# A nanobody against a UPF0033 domain, side chain by side chain

Let's begin with a phenylalanine. It sits in a loop of our target, a UPF0033 domain-containing protein from a Gammaproteobacteria bacterium, near strands that mix greasy and acidic side chains.

Here is the target: MLLNLPRPGFTSFSISFQTSFQTKDKSLNMKFDHQVNACGLLCPLPLLKSKRQLNRMEVGEVLMLIATDPNAEDDLKKFCGQSRHEFLHAETVDDELHIFLQKK

And here is our starting nanobody: QVQLVESGGGSVQAGGSLRLSCAASGNTGSIYAIGWFRQAPGKEREGVAALRIITGKTYYADSVKGRFTVSLDNAKNTVYLQMNSLKPEDTALYYCAADLYRGLSYSYGEGAYDYWGQGTQVTVSA

That phenylalanine is the target's F32. Numbering runs sequentially along each chain, with no antibody scheme. Every structure you'll meet is a model, and every verdict on binding is computed rather than measured.

## 1. I54→N

In the binder's CDR2, I54 rests against the target's Q35 and N37. The I54→N change is predicted to hurt binding. No reliable pose emerges, so we can only infer that this spot prefers a hydrocarbon to an amide, despite its polar neighbors.

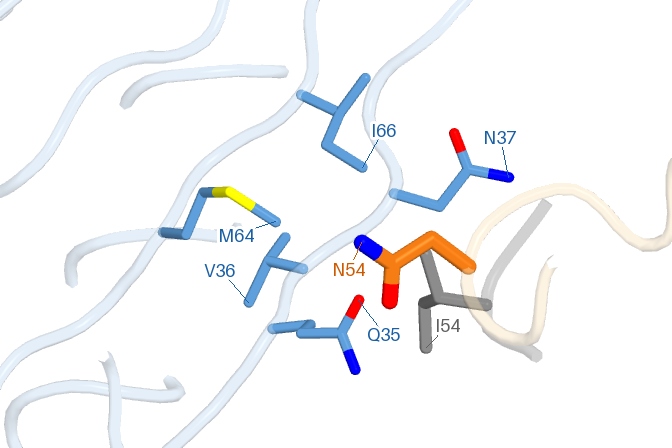
I54→N laid onto the earlier pose near Q35 and N37, with the old side chain gray, the new one orange and target residues blue. Each close-up shows one of several predicted models, with close polar atoms joined by dashes; only those that persist from model to model count as bonds in the text.

## 2. Y106→V

The binder's Y106, in CDR3, has no lasting contact with the target. Y106→V leaves predicted binding about as it is. The pose moves: valine meets the target's Q22, while the binder's T55, Y101 and R102 reach I66, N29 and F100 respectively. Extra contacts need not mean a better design, and we keep tyrosine.

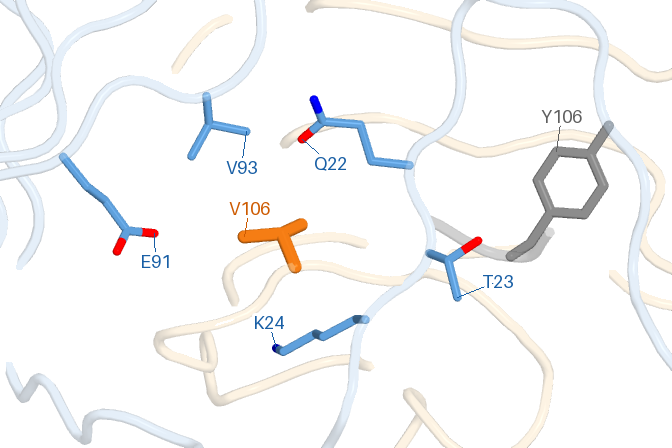
Y106→V near the target's Q22 and T23, with the old binder laid onto the new pose.

## 3. I54→V

We return to the binder's I54, lying against the target's Q35 and N37. On a quick pass, I54→V seems to help predicted binding, and it becomes the running best. Valine keeps that packing and adds a backbone hydrogen bond to N37. In the shifted pose, the binder's T55 meets I66 and its R102 meets F100. Perhaps a smaller, still nonpolar side chain lets the loop settle against the strand.

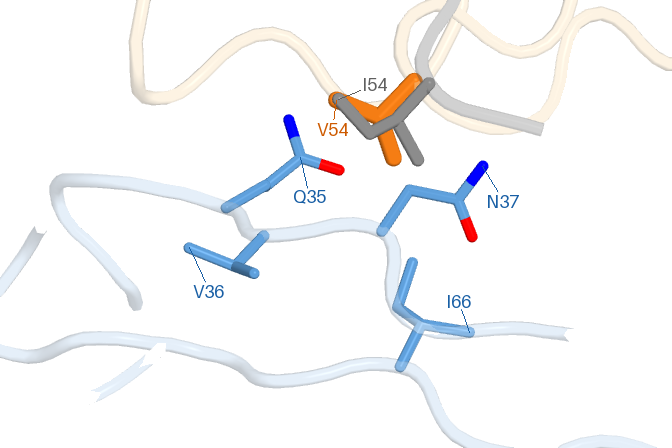
I54→V beside the target's Q35, V36, N37 and I66.

## 4. Y101→S and G109→N

Both positions are in the binder's CDR3: Y101 leans on the target's K26 and K31, while G109 has no stable partner. The pair is likely a large improvement, the prediction says, and we carry both forward. The pose shifts, yet neither new residue holds a steady contact. The contacts don't explain this gain, and we can't credit either substitution alone.

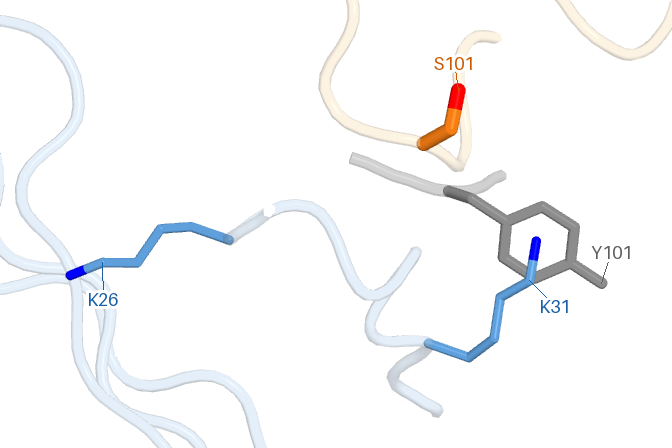
Y101→S with the target's K26 and K31.

## 5. L100→V

The binder's L100, in CDR3, only grazes the target's F32. Carrying L100→V, the binder is expected to bind worse than the running best. Valine still grazes F32, but the pose changes and the binder's S30 loses its hydrogen bond to the F32 backbone. Leucine may help indirectly, by supporting the neighboring CDR1.

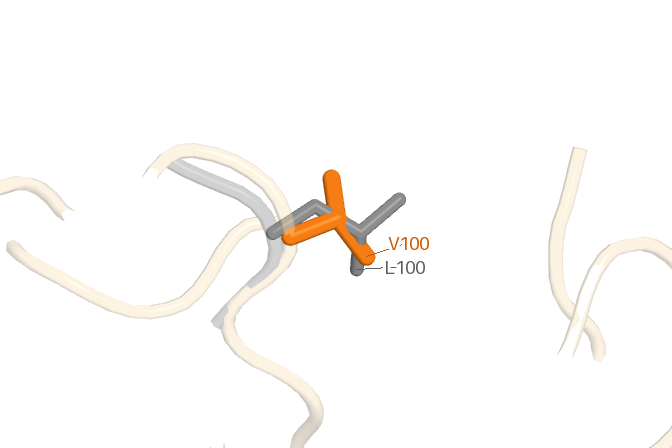
L100→V, with no target residue near enough to draw.

## 6. Y32→F

Now to CDR1, where the binder's Y32 nestles against the target's F32, M64 and H98. The Y32→F change hurts predicted binding badly. The ring keeps M64 and H98 but loses F32 as the pose shifts. We have removed only a hydroxyl, so that group probably helps position the ring.

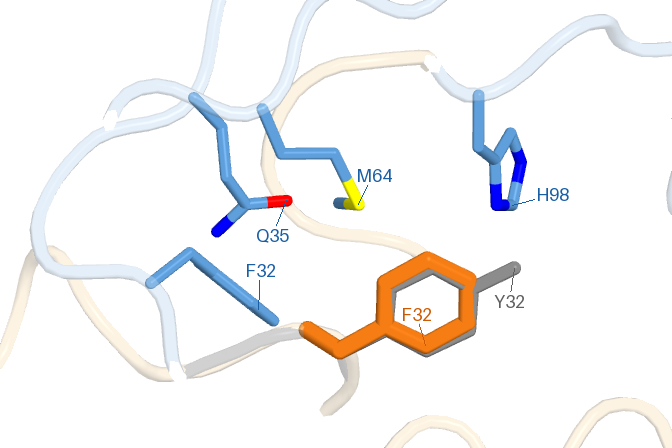
Y32→F among the target's F32, M64 and H98, with the old binder laid onto the new pose.

## 7. S30→F and Y106→P

The binder's S30 hydrogen-bonds to the backbone of the target's F32, and its Y106 now brushes D94. Together, S30→F and Y106→P greatly weaken modeled binding. There is no trustworthy pose to inspect. Phenylalanine lacks serine's hydroxyl and proline constrains the backbone, so either could be responsible.

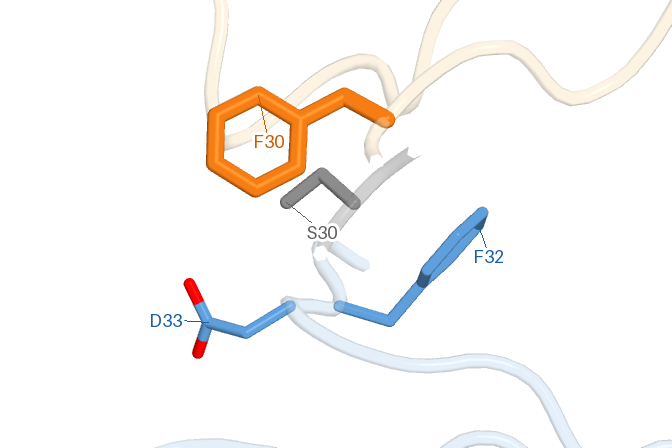
S30→F beside the target's F32 and D33.

## 8. V54→I and Y106→S

The binder's V54 lies on the target's Q35 and N37, with a backbone bond to N37; its Y106 skims D94. At a glance, this pair seems to hurt predicted binding severely. Yet the new residues keep those contacts, and the shifted pose even lets the binder's R102 hydrogen-bond to the target's L28 backbone. The contacts offer no explanation, though the result fits the earlier preference for valine at 54.

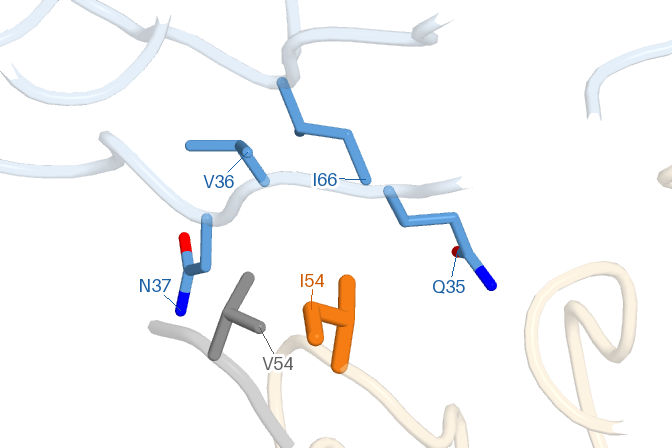
V54→I next to the target's Q35, V36, N37 and I66.

## 9. T55→V and S107→G

In CDR2, the binder's T55 sits against the target's I66, while S107 in CDR3 has no regular contact. This candidate is a predicted improvement, and both substitutions join the running best. The pose adjusts, with valine still on I66 and glycine unengaged. Trading a hydroxyl for a methyl plausibly suits a greasy isoleucine, but glycine's flexibility could also contribute.

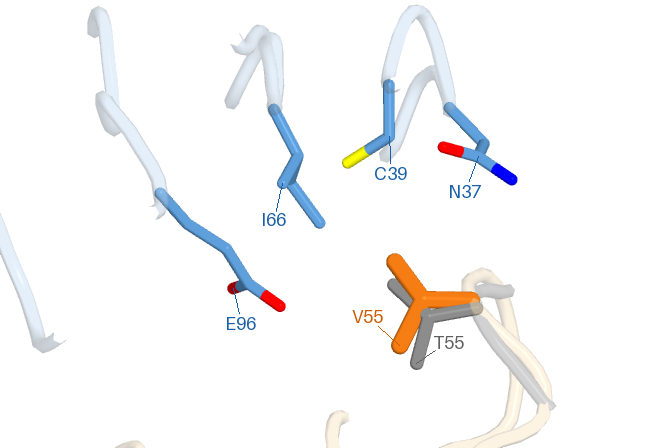
T55→V near the target's I66, with the old binder laid onto the new pose.

## 10. R52→L and V55→T

The binder's R52, in CDR2, forms a salt bridge with the target's E96, and its V55 touches I66. With R52→L and V55→T, the binder is predicted to bind far worse than the running best. The model finds no convincing pose. Leucine cannot pair with a carboxylate, a likely cost, although the return to threonine may share the blame.

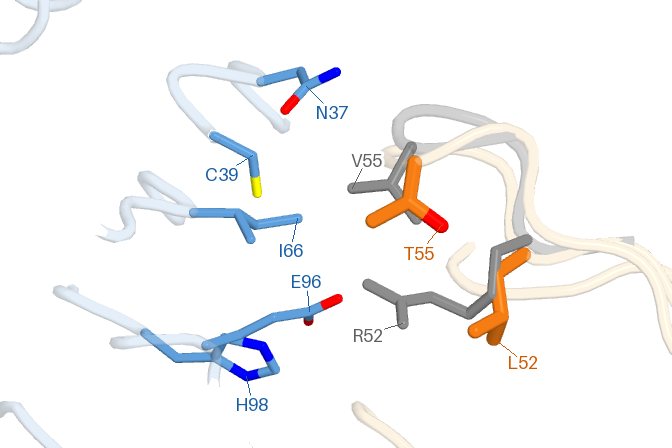
R52→L and V55→T laid onto the earlier pose near the target's E96 and I66.

## 11. Y32→I

We revisit the binder's Y32, against the target's F32, M64 and H98. The Y32→I change is computed to hurt binding greatly, and no dependable pose remains. Greasiness alone appears insufficient: isoleucine has neither tyrosine's flat ring nor its hydroxyl.

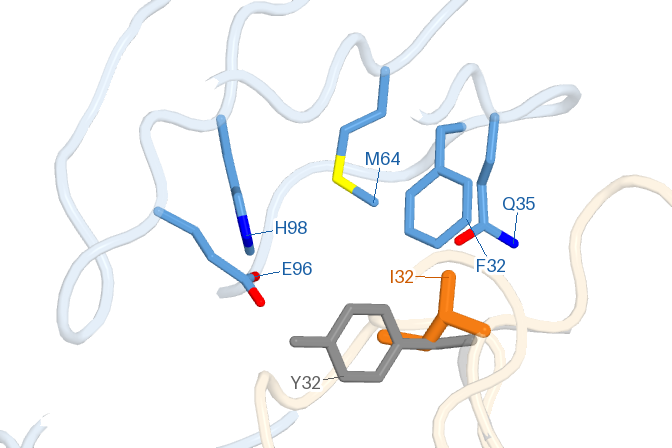
Y32→I laid onto the earlier pose among the target's F32, M64 and H98.

## 12. A50→N and R52→Y

In the binder's CDR2, A50 makes no consistent contact, while R52 pairs with the target's E96. These substitutions sharply weaken predicted binding and leave the pose uncertain. Tyrosine can donate a hydrogen bond but brings no positive charge, which may be the trouble. Asparagine might also crowd the nanobody's own structure.

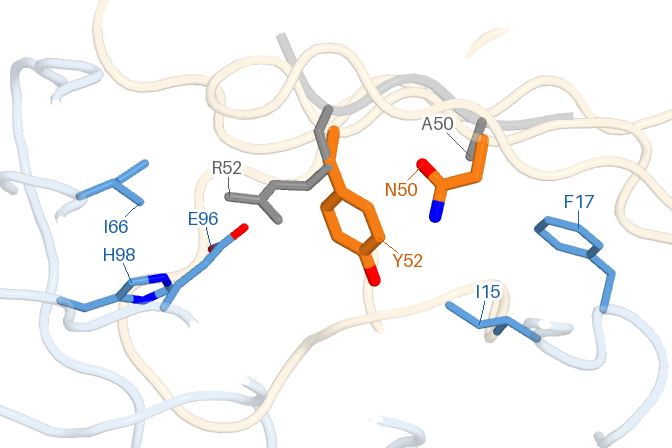
A50→N and R52→Y laid onto the earlier pose near the target's F17, E96 and H98.

## 13. L100→V and G107→L

In CDR3, the binder's L100 lightly touches the target's F32, and G107 has no steady partner. On a first look, the pair seems to hurt predicted binding. Valine still skims F32 and the new leucine finds no partner. As the pose moves, the binder's R102 and L104 gain the target's L28, and L104 also reaches V93. But hydrogen bonds from S30 to F32 and from Y106 to E91 disappear. The S30 bond also went with L100→V alone, again suggesting a supporting role for L100.

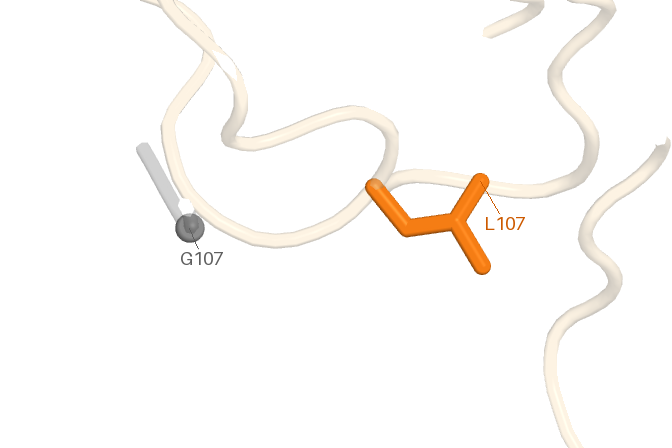
G107→L, with the old binder laid onto the new pose and no target residue close enough to draw.

## 14. I31→F and Y113→P

The binder's I31, in CDR1, bonds through its backbone to the target's Q35, while Y113 in CDR3 has no persistent contact. This pair is likely a major setback for predicted binding. The Q35 bond survives and proline stays unengaged, but the pose shifts: the binder's S30 and R102 let go of F32, and Y106 loses E91. Added bulk or a constrained backbone may be displacing the loops.

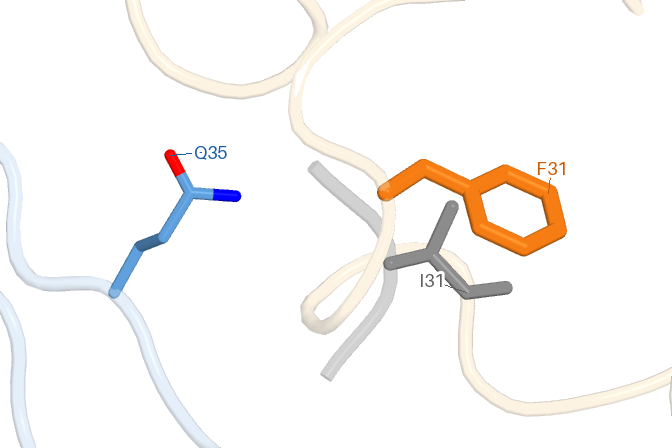
I31→F beside the target's Q35.

## 15. Y32→S and V55→S

The binder's Y32 covers the target's F32, M64 and H98, and its V55 rests on I66. Carrying serine at both, the binder is expected to bind much worse than the running best. No credible pose appears. Both substitutions strip away packing surface, and a hydroxyl without its ring presumably cannot stand in for tyrosine.

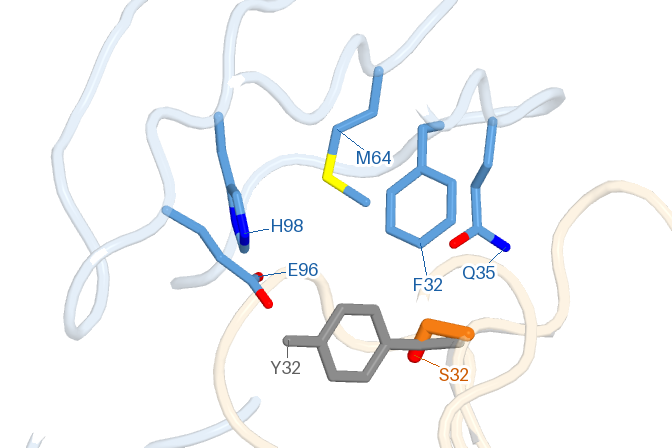
Y32→S laid onto the earlier pose near the target's F32, M64 and H98.

## 16. R52→G and S105→E

The binder's R52 pairs with the target's E96, and S105 in CDR3 just brushes L5, V93 and D94. This double change is predicted to hurt binding heavily, with no settled pose. Glycine gives up the salt bridge, and glutamate would bring negative charge near D94. Either could account for the loss.

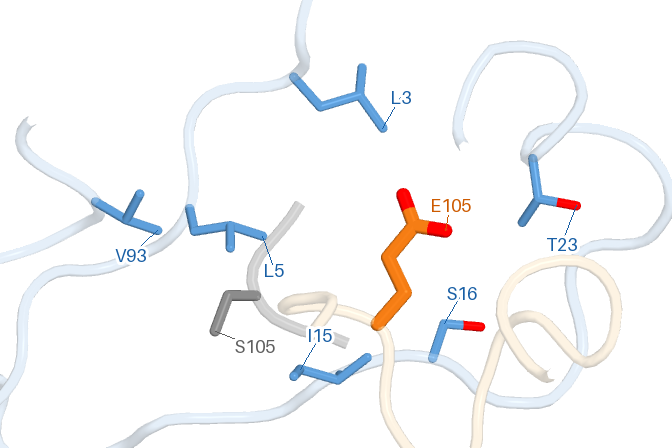
S105→E laid onto the earlier pose near the target's L3, L5 and V93.

## What this target wants

Our best design is candidate 9, which carries I54→V, T55→V, Y101→S, S107→G and G109→N. Its modeled interface is confident, and its predicted binding is far better than the starting design's.

Here is its sequence: QVQLVESGGGSVQAGGSLRLSCAASGNTGSIYAIGWFRQAPGKEREGVAALRIVVGKTYYADSVKGRFTVSLDNAKNTVYLQMNSLKPEDTALYYCAADLSRGLSYGYNEGAYDYWGQGTQVTVSA

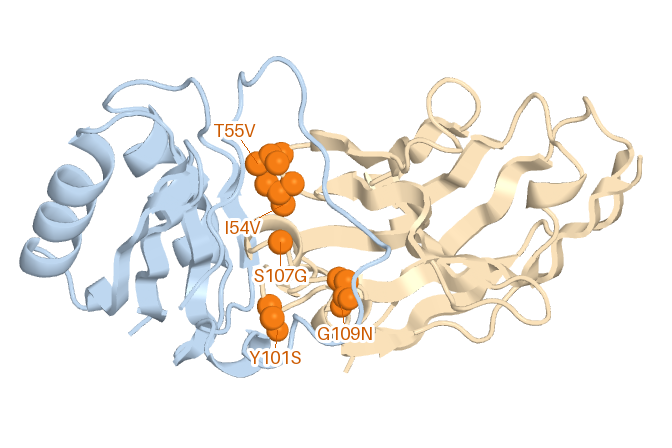
The final complex, with the target pale blue, the binder pale orange and side chains that differ from the start as orange spheres.

In the binder's CDR1, the predictions favor tyrosine at 32, ring and hydroxyl together, against the target's F32, M64 and H98. Nearby, the binder's S30 bonds to the F32 backbone, and the backbones of G29 and I31 hold Q35.

In CDR2, they favor a compact nonpolar valine at 54, against the target's Q35 and N37. They also favor valine at 55 against I66, and arginine at 52 facing E96, though those positions change only in paired substitutions. The binder's Y59 adds packing on F13.

In CDR3, the binder's R102 lies across the target's F32, M64 and F100, forms a salt bridge with E91 and hydrogen-bonds to H98, though no candidate tests it. The binder's Y106 also bonds to E91, and Y108 rests on T23. Leucine is favored at 100 despite its slight contact, as is the S101 and N109 pair.

So the predictions advise against replacing the binder's Y32, shortening L100 or putting an amide at 54. More tentatively, avoid removing the charge at 52, adding bulk at 30 or 31, or placing proline in CDR3 or an acid near the target's D94.